# Designing a minibinder against THO complex 6

The starting design is an 88-residue minibinder modelled against THO complex 6.

Target sequence: MLMYTLTHTHPHTRTQTNSLALGGGDNNIHVLDLEHGVFKAVLHGHTDYVHCLCMREREAELLSGGEDGVVRMWDSRTGGCVHCLEVHKYEVCARPQHGKWISCLTTDSDWMVCGGGPALSLWHLRSLSPTSVFPLSGCQRHAAFHQDTVSLRLAAGDTPLAPTLTL

Starting binder: MASEKEIAKLIVEVLEKMEKKKKKDSIAGVVKLFVSANPELKKMIKEIFLGDNEEMQEVIKNMKVEIKFYDSEEGKITETLEISKKNQ

The two are predicted to dock like this:
């Protein structure tokens, strides 16, 4: 019988430590090496303001979203964009009167929740497709995973409204 | 490891570049930072943004800044710091 041992004390993630990523009005994501005090990379791809940055849990993938209505996934090893999700072009997500901005983005290892102008939606990161769309009014500004639930906020700031979604 | 002044200068340089290219009202946008750093560097980043560095405070005075701190050992974001210094 062949014994297969997979250790996760040091996951196979390539997460860079001691780095900083900035996203904003030049449409790029700037990555700094904090240990050496130098620019490390510039992630090109977004065509408008970058509003959201998060890290896929236990993976070495940065996610970004912004005013171009696109969520991008970036390989932290190469700095290359590995996936581009045009959320605003999915009819189930699109809300033309709210625009296409991605103002809310969170993820764990397998799932992503995003929204803003588009309706809040749950995406399976392996299939890269929306699995649920939540008909909440307004434009969500913050979301966070808590185990198998997601906490939401409707406005920037601390806690104006925090509905919970069970995944 | 780079000094607080060296890191602050790099961050200010990027923020000024972003502001120069921005065509929208600077108050309308939120600058997003994602920080993957050990506790010492996390503390340094907080001091850069919350302290009395004149160059940093001038560049962020009309911005909203959100900083997410990622912990590589936990594999997730463990803290979010929000800075809003609305200029009158």

Binder strand 1 pairs with the target backbone, F34 with target A21 and S36 with target N18 and S19. Helix 1 lays L10, V14 and M18 over a largely hydrophobic surface around target L22 and F39. Helix 2 covers target L34, and strands 2 and 3 reach the stretch from target L53 to R58.

All structures and binding changes here are computed, and none is confirmed by measurement. Each mutant is built on the best design so far, called the baseline, and mutated positions are always the binder's.

## Helix 2 and the loops

The first mutation is L to R at position 41, where the helix 2 leucine rests on target N18 and L34. The binder's predicted hold on the target is essentially unchanged, so the baseline stays. R41 loses target N18 but keeps target L34, perhaps because its aliphatic stem can stand in for leucine.

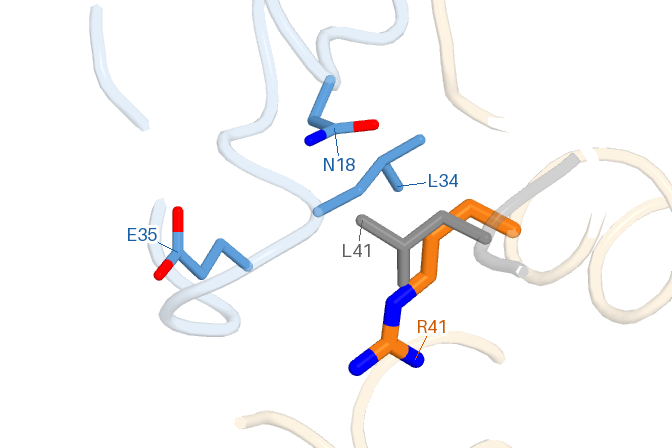
L to R at position 41, with the old side chain gray, the new one orange, and target N18, L34 and E35 blue. The close-ups each come from a single predicted structure, whose polar contacts are dashed; some don't hold up in repeat predictions, and the text doesn't count them.

E to D at position 74 shortens a loop residue that grazes target R58. The mutation is predicted to lower affinity and is dropped. The pose shifts, D74 brushes target F145 and H146, and binder N38, L41 and I45 each lose a contact. The faint original contact does little to explain this.

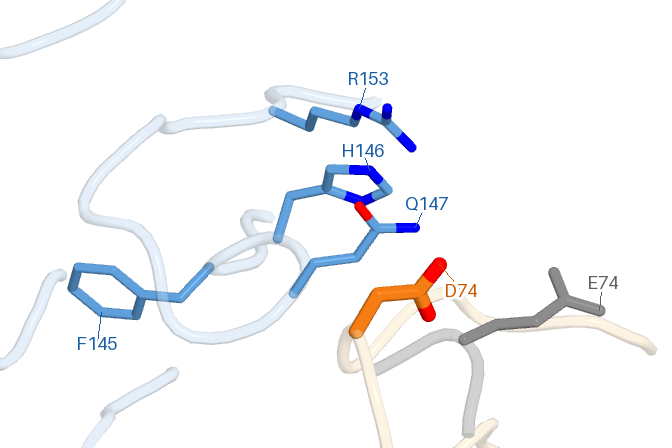
E to D at position 74 near target F145, H146, Q147 and R153, with the old binder laid onto the new pose.

V to P at position 30 alters a loop residue in light contact with target Y49. It makes the modelled binder stickier toward the target and enters the baseline. P30 still only grazes that tyrosine, but the binder's G29 backbone now hydrogen-bonds to it, and binder S72 bonds to target Q16. Proline restricts backbone rotation, so it may hold the loop in a favorable shape.

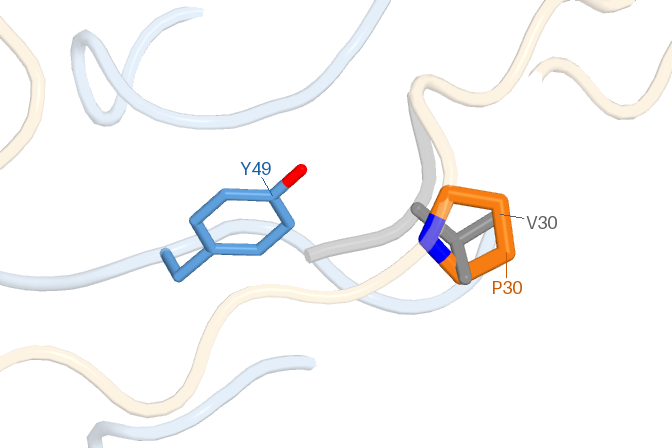
V to P at position 30 beside target Y49.

## Helix 1 and strand 1

I to R at position 11 replaces a helix residue lightly touching target L20, L22 and L32. Predicted binding falls far below the baseline, and the mutant is dropped. No reliable pose emerges, so new contacts cannot be read. A charge among three leucines would probably lose its water without finding a partner.

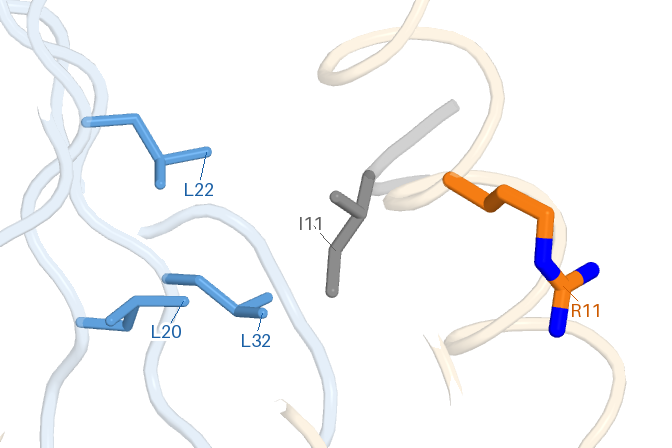
I to R at position 11 with target L20, L22 and L32.

The next mutant combines M to K at position 18, F to V at 34 and E to S at 74. Binder M18 covers target L22, G23, G24 and D26; F34 bonds to target A21 and lies against target L53, C54 and M55; E74 grazes target R14. The binder is predicted to bind less readily, and the baseline stands. It adopts a different pose, with V34 on target Y4, while K18 and S74 just reach target G25 and H146. Losing two large hydrophobic side chains is a plausible cause, though no mutation is isolated.

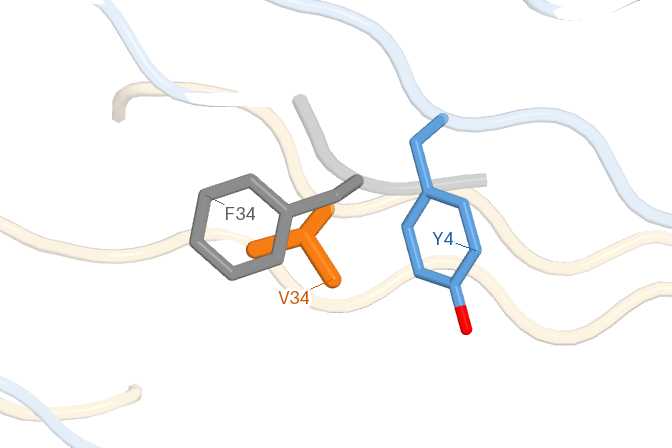
F to V at position 34 beside target Y4, with the old binder laid onto the new pose.

Another mutant has K to V at position 17, F to L at 34 and E to N at 73. Binder K17 rests on target H30, F34 sits as just described, and E73 brushes target R14 and Q16. The predicted hold is stronger, and all three mutations join the baseline.

Binder L34 keeps the phenylalanine's contacts and adds target L62, while V17 and N73 only skim target D26 and R14, respectively. Elsewhere, I11 settles on target L20, K68 bonds to the target L53 backbone, and K76 meets target E57. Leucine may fit this hydrophobic patch better than a flat ring, but the credit belongs to the three together.

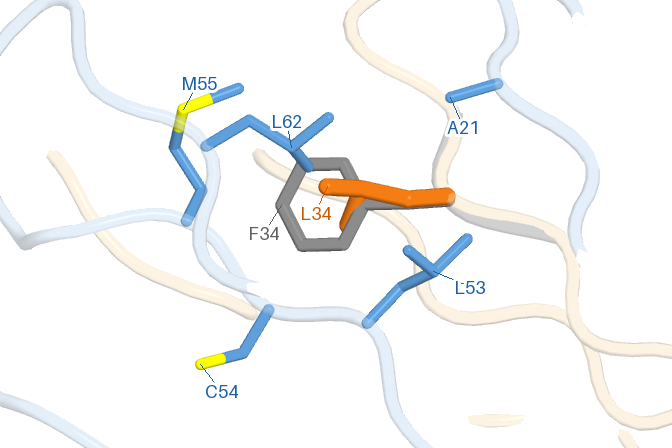
F to L at position 34 with target A21, L53, C54, M55 and L62.

## The strands and neighboring helices

A to R at position 37 comes with I to V at 45 and E to L at 82. The binder's A37 backbone bonds to target Q16, I45 covers target L20 and L34, and E82 forms a salt bridge with target R153. The set is predicted to preserve affinity and is not kept. In a shifted pose, R37 and V45 make only faint contacts and L82 has no lasting one. Gains elsewhere, including binder L15 on target L22, may compensate.

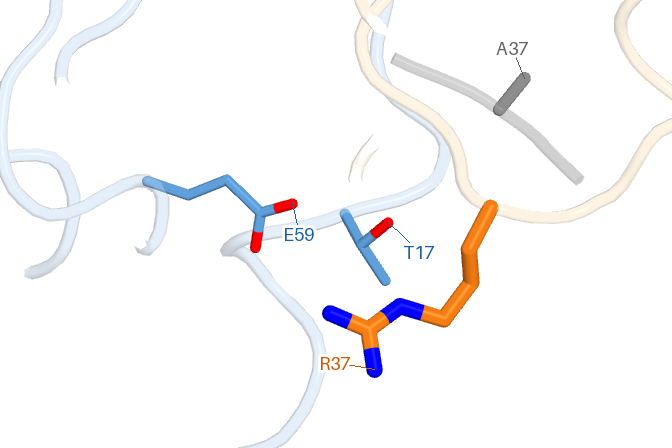
A to R at position 37 near target T17 and E59, with the old binder laid onto the new pose.

V to H at position 14 comes with S to L at 72 and K to D at 76. Binder V14 contacts target L22, H30 and F39, S72 bonds to target Q16, and K76 leans on target E57. The modelled binder becomes less sticky, so the baseline stays. H14 keeps the same neighbors, but the pose shifts and binder L10 leaves target V38 and F39. L72 touches target H12 and Q16 without the hydrogen bond, and D76 disengages. Repulsion between that aspartate and target E57 may contribute, as may histidine's polarity.

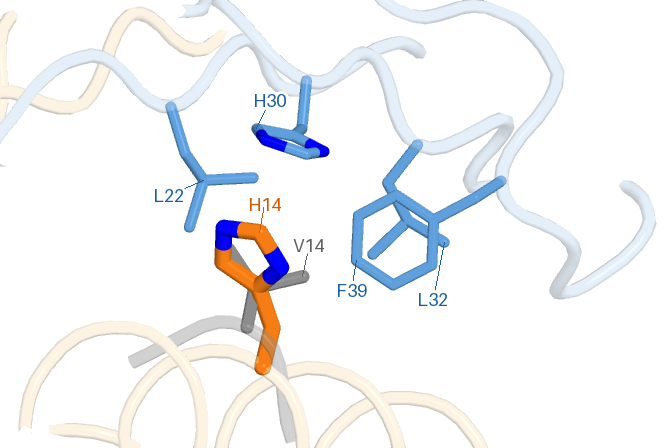
V to H at position 14 with target L22, H30, L32 and F39.

K to P at position 68 comes with S to P at 72 and K to R at 76. The old residues engage the target's L53 backbone, Q16 and E57, respectively. Computed binding is sharply down against the baseline, and the set is dropped. P68 and R76 make no stable contact, the P72 backbone bonds to target H146, and in the shifted pose binder G29 and K32 lose their hydrogen bonds. Proline lacks a backbone NH and may disrupt strand 2, although its effect is not isolated.

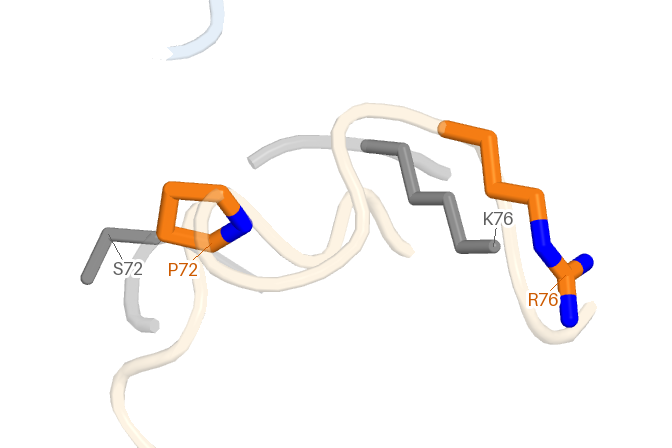
S to P at position 72 and K to R at 76, with the old binder laid onto the new pose and no target residue near enough to draw.

G to L at position 75 adds a side chain where strand 3 bonds to the target R58 backbone. The binder is expected to bind as before, and glycine stays. L75 lies against target M55, R58 and E59, apparently trading the hydrogen bond for packing of similar worth.

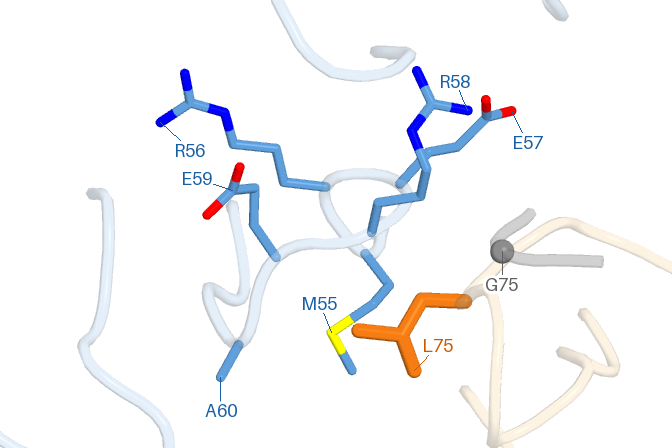
G to L at position 75 beside target M55 through A60.

A to Q at position 2 comes with V to F at 14 and K to E at 32. Binder A2 bonds to the target E35 backbone, V14 contacts target L22, H30 and F39, and K32 bonds to target G23 and H51 and touches target L53. The predicted hold is about the same, so none is kept. Q2 adds target H36 and G37, and F14 adds target G23 and G24, while E32 loses both bonds and touches only target C52. The gains and losses may cancel.

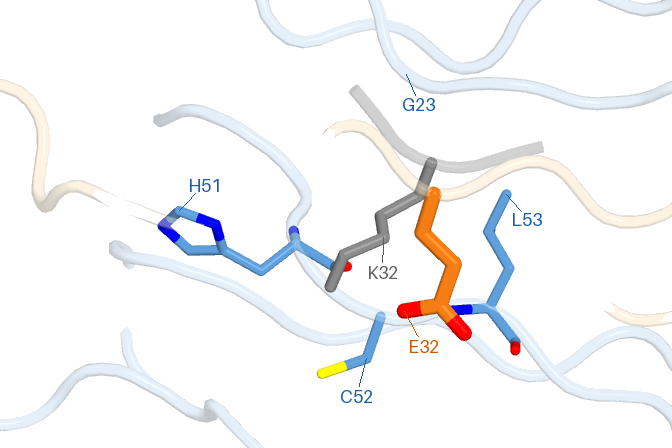
K to E at position 32 with target G23, H51, C52 and L53.

## The end of strand 1 and its surroundings

S to N at position 36 comes with Y to S at 70 and N to L at 73. Besides its backbone pairing, binder S36 hydrogen-bonds to target Q16 and T17; Y70 rests on target M55, and N73 grazes target R14. The mutant is computed to preserve affinity, and the baseline stays. N36 keeps the pairing and the target T17 bond, S70 loses contact, and L73 picks up target T15. Asparagine, also small and polar, probably does much of serine's job.

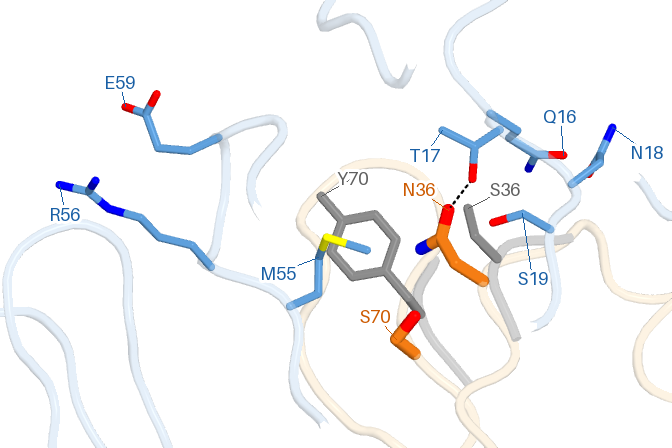
S to N at position 36 and Y to S at 70, with target Q16 through S19, M55, R56 and E59.

S to L at position 36 comes with K to N at 68 and G to Q at 75. Binder S36 bonds to target Q16 through S19, K68 to target L53, and G75 to target R58. The modelled binder is far less sticky, and the set is dropped. L36 retains only the backbone pairing, N68 disengages, and Q75 skims target E57. Binder L34 also leaves target M55 and L62. Removing hydrogen bonds at three sites together may loosen the whole sheet's grip.

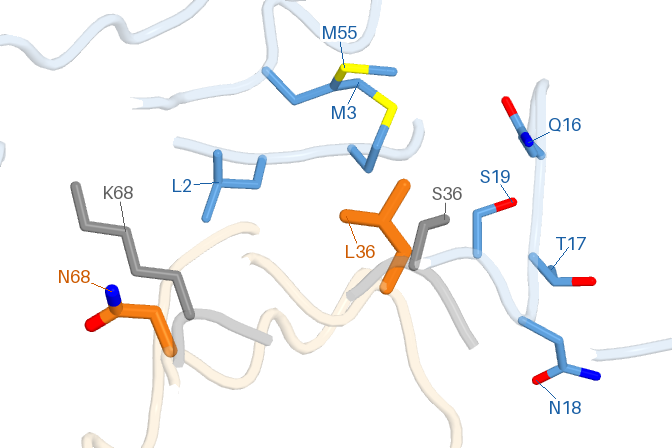
S to L at position 36 and K to N at 68, with target residues including Q16 through S19 and M55.

N to H at position 38 comes with L to N at 41 and E to Y at 66. The binder's N38 backbone bonds to target N18, L41 covers target N18 and L34, and E66 brushes target H142. Predicted binding is down against the baseline, which stays. H38 and N41 both bond to target N18 and Y66 has no lasting contact, but the pose shifts and binder I45 leaves target L34. N41 still touches that leucine, yet a short amide may suit it less well than leucine or arginine's long stem.

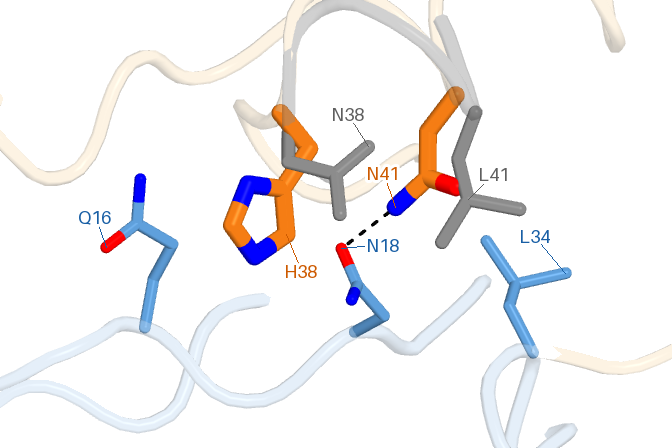
L to N at position 41 and N to H at 38, with target Q16, N18 and L34.

## Helix 1 and the flanking contacts

L to K at position 10 changes a residue lying on target L32, G37, V38 and F39. The binder is predicted to bind about as readily as before, and leucine stays. K10 keeps target L32 and F39, probably by packing its carbon chain while the charge stays exposed to water.

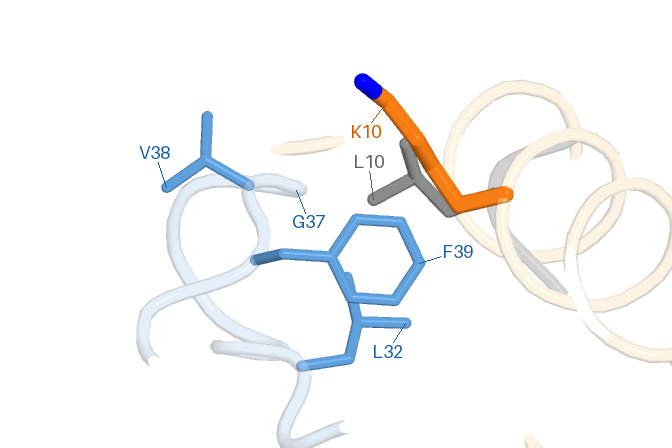
L to K at position 10 with target L32, G37, V38 and F39.

L to V at position 15 comes with N to H at 38 and K to V at 68. Binder L15 grazes target L22, while N38 and K68 bond to target N18 and L53, respectively. The predicted hold is roughly unchanged, and the set is not kept. V15 and H38 reproduce the old contacts, whereas V68 makes none that lasts, suggesting that the lysine's bond is dispensable.

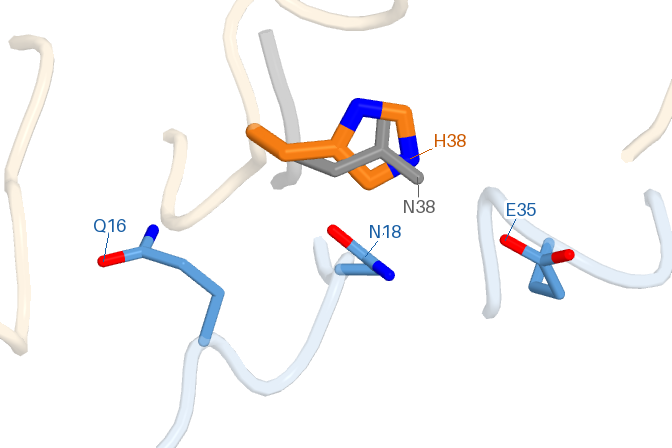
N to H at position 38 with target Q16, N18 and E35.

## The whole interface

The best design carries V to P at position 30, K to V at 17, F to L at 34 and E to N at 73. Its interface is confidently modelled, and its predicted binding is far better than the start's.

Final binder: MASEKEIAKLIVEVLEVMEKKKKKDSIAGPVKLLVSANPELKKMIKEIFLGDNEEMQEVIKNMKVEIKFYDSNEGKITETLEISKKNQ

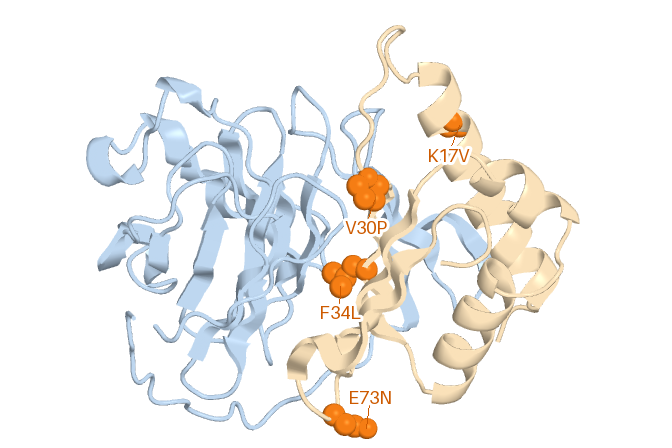
The final complex, with the target pale blue, the binder pale orange, and side chains that differ from the start as orange spheres.

The predictions favor a binder whose strand 1 pairs with the target backbone between N18 and G23. That strand does best with a sizable hydrophobic residue, here leucine, at position 34 against target L53 to M55, a small hydrogen-bonding residue at 36, and proline in the preceding loop at 30. Nonpolar side chains at binder positions 11, 14 and 18 cover the target's L20, L22 and F39 surface, while aliphatic chains at 41 and 45 cover target L34.

Long charged residues are tolerated at binder positions 10 and 41, but arginine at 11 is strongly disfavored. On the less direct evidence of combined mutations, the predictions also argue against giving up hydrophobic bulk at both 18 and 34, placing prolines at 68 and 72, and stripping the hydrogen bonds from 36, 68 and 75 together.